# Side chains at an antibody interface with a bacterial protein

Our target is a bacterial protein, the putative Se/S carrier protein-like domain-containing protein.

Target sequence: MKESYSVVIFYSTSAAIKTESLAKKVKLEVKLIPVPRHLSSDCGICLRFNSEDKQKIEEILKENKIEYENIYKI

Starting antibody Fv, numbered sequentially along each chain: VH: EVQLVQSGAEVKKPGSSVKVSCKASGYSFDYYGISWVRQAPGQGLEWMGEIEHFIDAAYYAQKFQGRVTITADESTSTAYMELSSLRSEDTAVYYCARFSYGAYVLDYWGQGTLVTVSS VL: NFMLTQPHSVSESPGKTVTISCTRSSGSFEKNYVQWYQQRPGSAPTTVIYRGNNRPSGVPDRFSGSIDSSSNSASLTISGLKTEDEADYYCQSSDKELKVDVFGGGTKLTVL

In silico complex, binder last:
């Protein structure tokens, strides 16, 4: 069994890139990836993270006032 | 240049399994999906499944659910398709193809791998 | 799952125009797109149309695609038909919710 992933969908590529940078500074394992085919989005890229880190990702988004569309568990 | 190079032809007995490899080169493996499509002699194209390896997720056509496993090894940029419990009806050419998210299309195809299932 | 239905064969003379239809049994092409692939004997398929009406680089502009929502069908149109266009043509579409792709049964184009 593999660890589960989640993705955060953003309204802009700049928000995705900023969140990736912030998450890496606090040593979270994250990656910019294409939005998976079953998740419709106009942005085209999203940030993948380990689902266990969801609360930490949410804290980064809140503290830095980064607007996002949704978070999905894969 | 983008290339998908598949493993060679195989001859199998009914009830056995086959695993076909698809080595990708010429692009960033993590930014595209890989689909598997087969074609029985004289027949049309049949989608088997795909892997979105960057999220560790594979999806399968209902017809093949339980018999097919699609995997990828990022370190070698190689995708695999394993089909078990082979029957004579599984005799086909098996293709891998790259899925482009921007164009929403299978834009590059491997050369195909003939799998023959005979007693 | 949904099905894509194509005519088994079509034929037309060089220089003329042919249209190959693809009817979707459920859901719509607009949210799930349609692609068209050309396959010559002994070769892997190649793309001639993606996302309904877009041509890859290198595909002549005499290839075009369209969608008719009222009949839930897509069409591949080839004008100025050449003998080199003789091939099998497949439509393909998706169901994003069920996470599946489906090919049509294929259409053999003969250029007489």
């Amino acid at each position: 069994m593999k660890e589960s992933y989640s993705v955060v969908i953003f309204y802009s590529t700049s928000a995705a890139i900023k969140t990736e940078s912030l998450a890496k500074k606090v040593k979270l394992e994250v990656k910019l990836i294409p939005v998976p085919r079953h998740l419709s989005s106009d942005c085209g890229i999203c940030l993948r993270f380990n689902s266990e880190d969801k609360q930490k990702i949410e804290e980064i988004l809140k503290e830095n006032k980064i607007e996002y569309e949704n978070i999905y568990k894969i | 240049e983008v290339q998908l190079v598949q493993s060679g032809a195989e001859v199998k007995k009914p009830g056995s399994s086959v695993k076909v490899s698809c080595k990708a080169s010429g692009y960033s493996f993590d930014y595209y999906g890989i689909s598997w499509v087969r074609q029985a002699p004289g027949q049309g194209l049949e989608w088997m499944g795909e892997i979105e390896h960057f999220i560790d997720a594979a999806y399968y056509a209902q017809k093949f659910q339980g018999r097919v496993t699609i995997t990828a090894d990022e370190s070698t940029s190689t995708a695999y398709m394993e089909l078990s419990s082979l029957r004579s009806e599984d005799t086909a050419v098996y293709y891998c193809a790259r899925f482009s998210y921007g164009a929403y299309v299978l834009d590059y195809w491997g050369q195909g791998t003939l799998v023959t299932v005979s007693s | 799952n949904f099905m894509l239905t194509q005519p088994h064969s079509v034929s037309e003379s060089p220089g003329k125009t042919v249209t190959i239809s693809c009817t979707r049994s459920s859901g719509s092409f607009e949210k799930n797109y349609v692609q068209w692939y050309q396959q010559r004997p002994g070769s892997a398929p190649t793309t001639v149309i993606y996302r309904g009406n877009n041509r890859p680089s290198g595909v002549p502009d005499r290839f075009s695609g369209s969608i008719d929502s009222s009949s839930n069908s897509a069409s591949l149109t080839i004008s100025g038909l050449k003998t080199e266009d003789e091939a099998d043509y497949y439509c393909q579409s998706s169901d994003k919710e069920l996470k599946v792709d489906v090919f049509g049964g294929g259409t053999k184009l003969t250029v007489l």

The structures here are computed rather than measured, so take every effect on binding as a prediction.

## The heavy-chain loops around target P34 and R37

We begin in CDR-H3 with heavy-chain Y101W, which ranks far worse than the starting design. The tyrosine rests against target P34 and R37, whereas with tryptophan the antibody cannot be placed reliably on the target. The larger ring may not fit, though we have no trustworthy contacts to check that against. We keep the tyrosine.

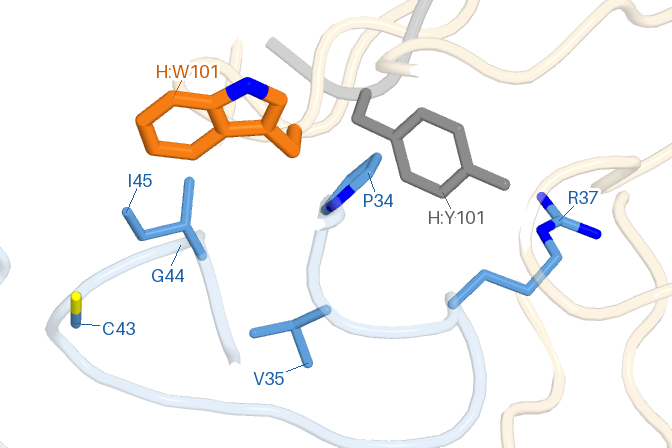
Heavy-chain Y101W, with the old side chain in gray, the new one in orange, and target residues including P34, V35 and R37 in blue. In every panel, a dashed line is a polar contact in that particular model; the text goes by what most predictions agree on, which may be fewer bonds.

Over in CDR-H1, heavy-chain Y31M is predicted to boost binding. Tyrosine touches target P34, and methionine reaches both P34 and its strand neighbor I33. A flexible, nonpolar side chain plausibly follows this hydrophobic surface better than a rigid ring. Contacts also shift around target R37, which gains packing from heavy-chain E50 and a hydrogen bond from light-chain S94 while losing heavy-chain Y104. This mutant becomes the running best.

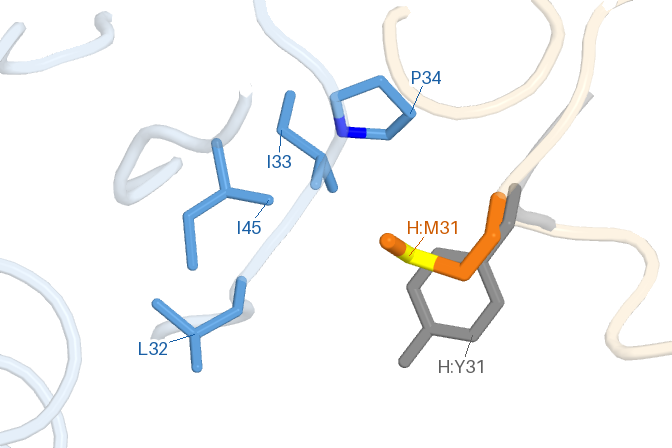
Heavy-chain Y31M beside target L32, I33, P34 and I45.

Now take heavy-chain E52G, in CDR-H2: a large predicted loss. The glutamate lies against target P36 and hydrogen bonds to the backbone of R37. Glycine makes no lasting contact, and the bond from light-chain S94 to target R37 goes too. The glutamate probably helps anchor this stretch of target backbone, and it stays.

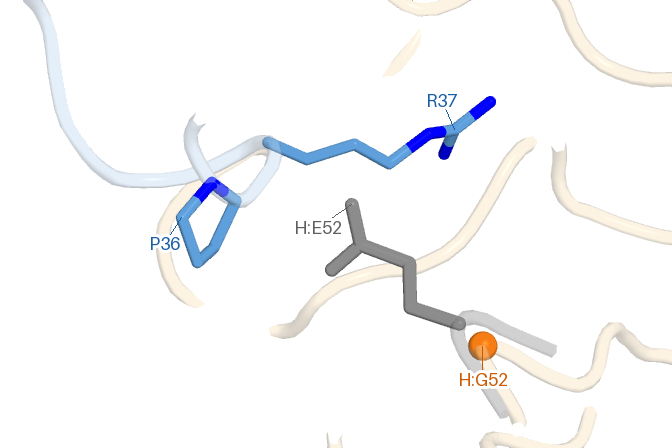
Heavy-chain E52G with target P36 and R37.

Back in CDR-H3, heavy-chain Y101F ranks worse than the running best. Phenylalanine still meets target P34 and R37, so look at its neighbors. Heavy-chain E52 trades its P36 contact and backbone hydrogen bond for a salt bridge with R37, and heavy-chain E50 stops packing against that arginine. Removing just a hydroxyl appears to disturb the surrounding polar network.

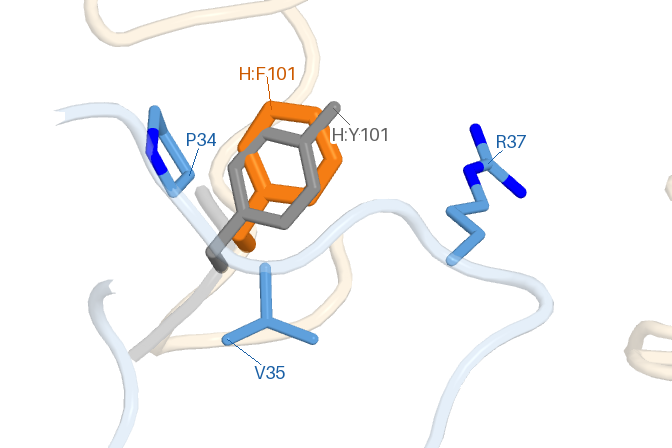
Heavy-chain Y101F with target P34, V35 and R37.

With heavy-chain M31D, in CDR-H1, predicted affinity is much lower. Where methionine covers target I33 and P34, aspartate leaves us without a dependable model of the complex. A likely reason is the cost of stripping water from a charge to set it against nonpolar side chains. Methionine remains.

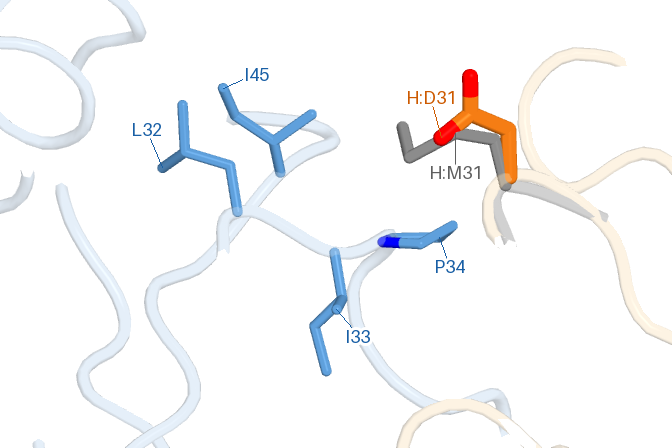
Heavy-chain M31D near target L32, I33, P34 and I45.

Heavy-chain F99L, in CDR-H3, is predicted to diminish binding. Phenylalanine presses against target R37, which leucine only grazes. Light-chain K99 picks up a contact with that arginine, but light-chain S94 loses its hydrogen bond to it, and heavy-chain E52 and Y101 let go of target P36 and P34, respectively. Flat aromatic rings are good partners for arginine, so hydrophobicity alone may not be enough here.

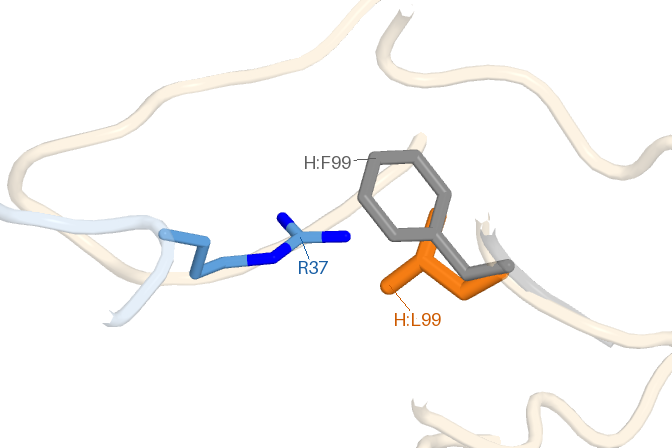
Heavy-chain F99L and target R37.

At the same position, heavy-chain F99E ranks far worse. You might expect glutamate to pair with target R37, yet the ring's contact gives way to a complex with no clear arrangement. That arginine already has acidic partners in heavy-chain E50 and light-chain D101, so another acid may crowd like charges together while removing the aromatic surface. We hold on to phenylalanine.

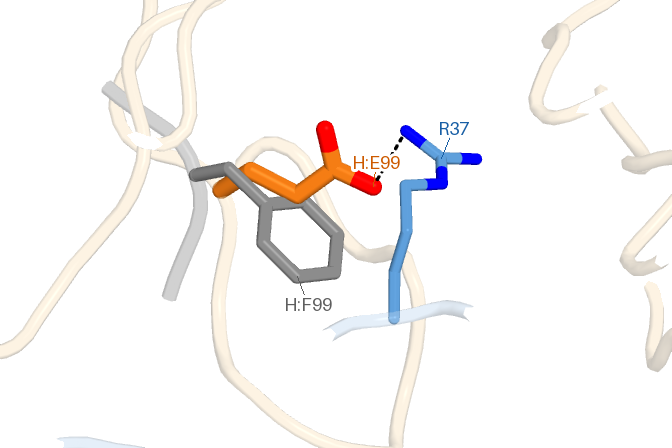
Heavy-chain F99E and target R37.

## CDR-H2 and the target's strands

Heavy-chain F54E is predicted to be deleterious. Phenylalanine covers target I33 and P34, and its backbone hydrogen bonds to target R48. Glutamate retains that bond and the I33 contact, and adds salt bridges with target K31 and R48; heavy-chain E52 and Y104 also gain contacts with target R37.

But position 54 no longer touches P34, heavy-chain M31 leaves I33, and heavy-chain E52 leaves target P36. Salt bridges must compete with water, and these apparently fail to repay the lost nonpolar packing.

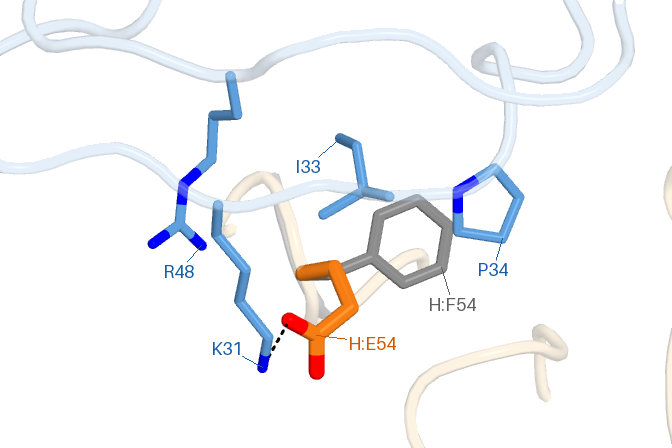
Heavy-chain F54E among target K31, I33, P34 and R48.

Further along the loop, heavy-chain D56I brings a predicted loss. Aspartate only brushes target Y5 in the running best, while isoleucine settles against it. The contacts do not explain this result, and we keep the aspartate.

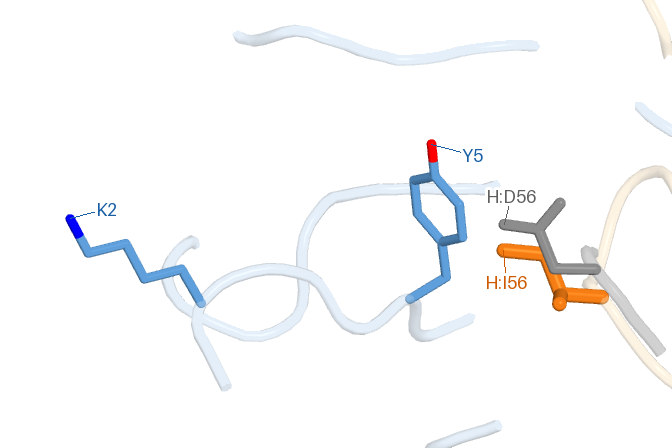
Heavy-chain D56I with target K2 and Y5.

## CDR-L3, CDR-H3 and the target's helix

Crossing to CDR-L3, we find that light-chain K99F ranks worse. Both lysine and phenylalanine lean on target H38. Nearby, heavy-chain E52 gains packing against target R37, but light-chain S94 loses its hydrogen bond there. The ring seems to offer little in exchange for that bond and for lysine's charge and flexibility.

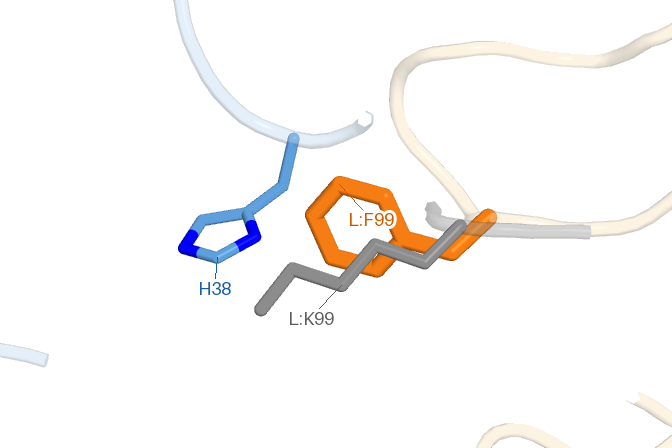
Light-chain K99F beside target H38.

Heavy-chain V105P, in CDR-H3, is predicted to diminish binding sharply. The valine has no persistent contact with the target, yet with proline the placement of the antibody becomes uncertain. Proline restricts the backbone and removes an amide hydrogen, so it may distort the loop that presents heavy-chain F99 and Y101.

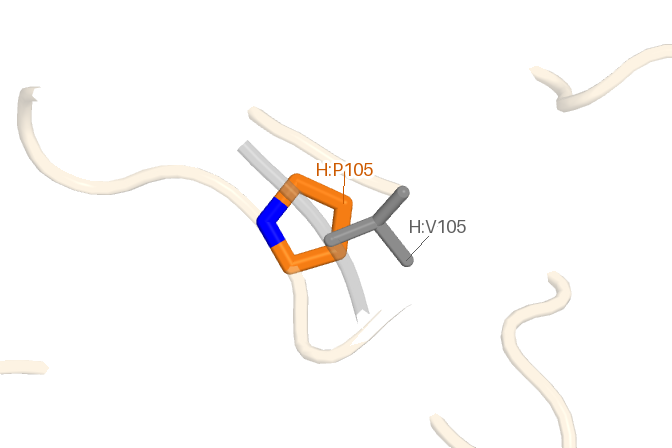
Heavy-chain V105P, with no target residue near enough to be drawn.

For light-chain D101Q, in CDR-L3, predicted affinity is far lower. Aspartate forms a salt bridge with target R37, and the glutamine mutant yields no convincing bound structure. Glutamine is longer and uncharged, which suggests that the arginine needs a well-placed negative charge on this side. The running best still carries only heavy-chain Y31M.

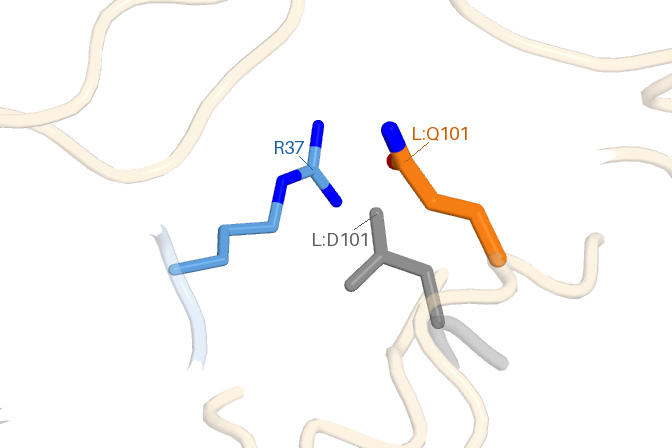
Light-chain D101Q and target R37.

In the same loop, light-chain S94Y gives a predicted gain. Serine hydrogen bonds to target R37, and tyrosine packs against it instead. Meanwhile, light-chain K96 comes into contact with target H38 and hydrogen bonds to target S40. The benefit may come from the aromatic surface beside the arginine, from the loop's wider engagement, or from both. We carry this mutation forward with heavy-chain Y31M.

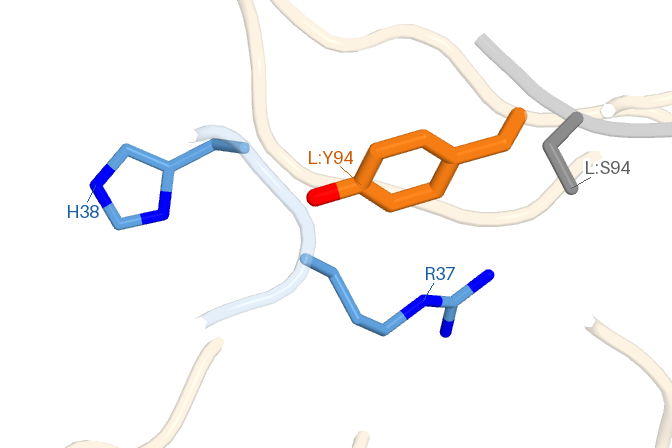
Light-chain S94Y with target R37 and H38.

## The rim of the interface and the surroundings of target R37

Returning to CDR-H2, heavy-chain D56L is predicted to be neutral. In this running best, aspartate already sits against target Y5, and leucine does the same. Together with the earlier isoleucine, this suggests that a hydrophobic side chain buys nothing here. Aspartate stays.

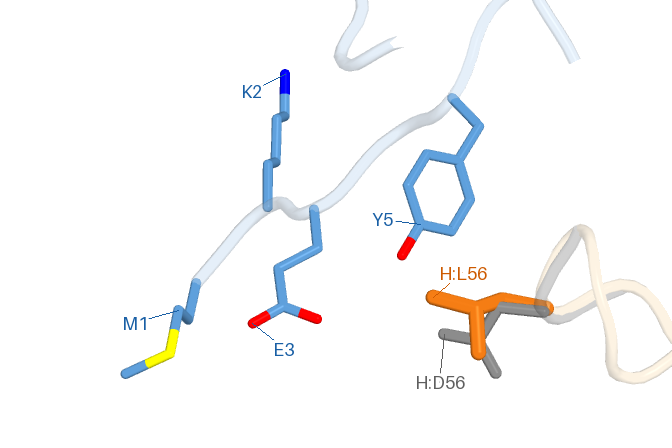
Heavy-chain D56L near target M1, K2, E3 and Y5.

Light-chain Y94Q, in CDR-L3, ranks worse than the running best. Glutamine replaces the ring's packing with a hydrogen bond to target R37, and light-chain K96 loses its contacts with target H38 and S40. We are back to much the pattern we saw with serine, which supports the idea that a ring serves this position better than a hydrogen bond to the arginine.

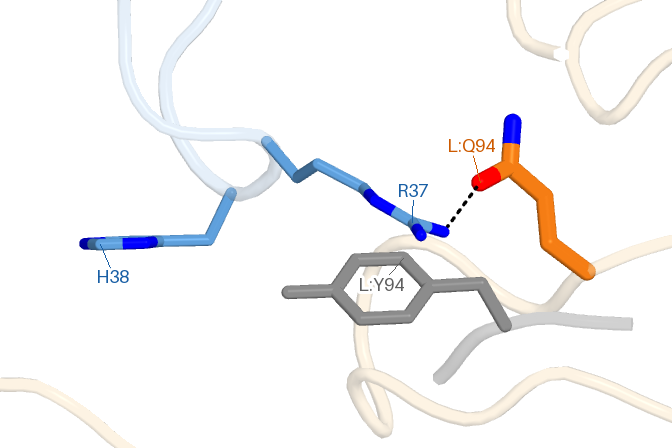
Light-chain Y94Q with target R37 and H38.

In CDR-H3, heavy-chain A103N leaves predicted affinity about the same. Neither alanine nor asparagine engages the target consistently, so the added amide presumably has little to do. The running best is unchanged.

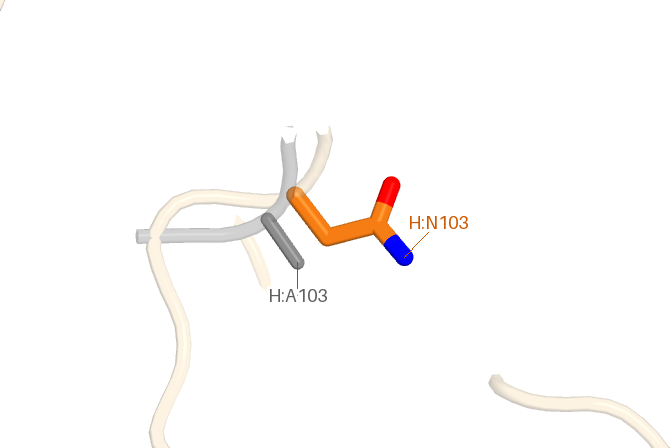
Heavy-chain A103N, with no target residue close enough to show.

Heavy-chain A57W, in CDR-H2, is predicted to be deleterious. Alanine scarcely reaches target I74, whereas tryptophan rests on it. Heavy-chain D56 also gains a salt bridge with target K2, and heavy-chain Y59 a hydrogen bond to target H38, although light-chain K96 loses its contact with that histidine. Fitting in the bulky ring may carry a cost, but the contacts alone do not account for the outcome. We keep alanine.

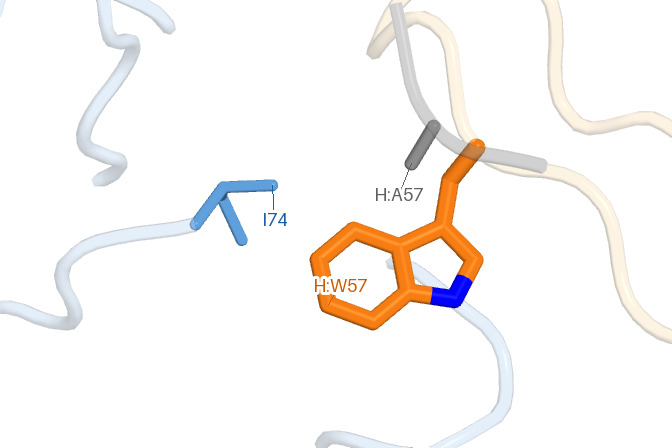
Heavy-chain A57W beside target I74.

Heavy-chain Y101N, in CDR-H3, is predicted to be beneficial. Tyrosine touches target P34 and R37; asparagine keeps P34, gives up R37 and hydrogen bonds to the backbone of target V35. Heavy-chain E52 shifts its packing from target P36 to R37, and light-chain Y94 now reaches target H38 as well.

Recall that tryptophan and phenylalanine both rank below tyrosine here. A reasonable reading is that this position rewards a well-placed polar group more than aromatic bulk, with the short amide suited to the backbone of the target's loop. This mutant becomes the running best.

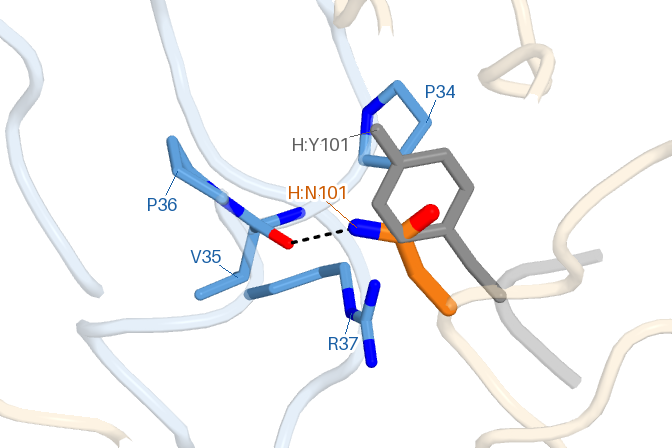
Heavy-chain Y101N with target P34, V35, P36 and R37.

## The whole interface

The best design overall combines heavy-chain Y31M, heavy-chain Y101N and light-chain S94Y. It ranks far better than the start, and its interface is modeled with confidence.

Final sequence: VH: EVQLVQSGAEVKKPGSSVKVSCKASGYSFDMYGISWVRQAPGQGLEWMGEIEHFIDAAYYAQKFQGRVTITADESTSTAYMELSSLRSEDTAVYYCARFSNGAYVLDYWGQGTLVTVSS VL: NFMLTQPHSVSESPGKTVTISCTRSSGSFEKNYVQWYQQRPGSAPTTVIYRGNNRPSGVPDRFSGSIDSSSNSASLTISGLKTEDEADYYCQSYDKELKVDVFGGGTKLTVL

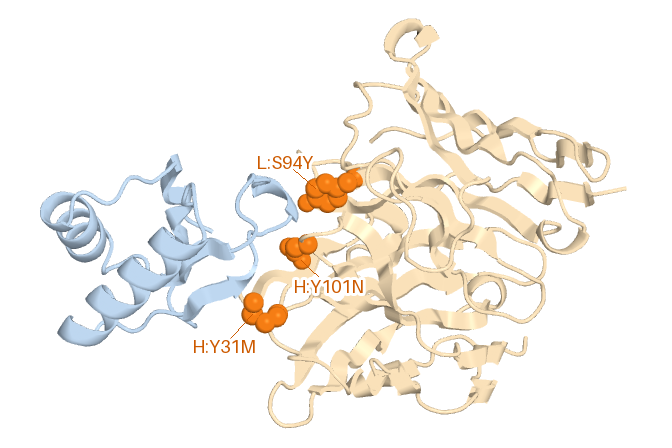
The whole final complex, with the target in pale blue, the antibody in pale orange, and the side chains that differ from the start as orange spheres.

So what does this target want from a binder? The predictions favor surrounding target R37 with both acids and aromatic rings. Heavy-chain E50 and light-chain D101 supply salt bridges, heavy-chain E52 holds the arginine's backbone, and heavy-chain F99 and light-chain Y94 provide the rings. Next door, target H38 is met by light-chain Y94, K96 and K99.

Along target I33 to P36, they favor nonpolar packing from heavy-chain M31, F54 and I55, with a small amide at heavy-chain position 101 to bond to the backbone of target V35. Heavy-chain D30 adds a salt bridge with target K31, though it, like heavy-chain E50 and I55, goes untested by mutation.

The predictions disfavor acids at heavy-chain positions 31, 54 and 99, the loss of the acids at heavy-chain 52 and light-chain 101, and proline at heavy-chain 105. They also argue against tryptophan at heavy-chain 57 or 101 and phenylalanine at heavy-chain 101 or light-chain 99. Added contacts alone do not ensure a predicted gain: the favored side chains match the chemistry of the surface they face.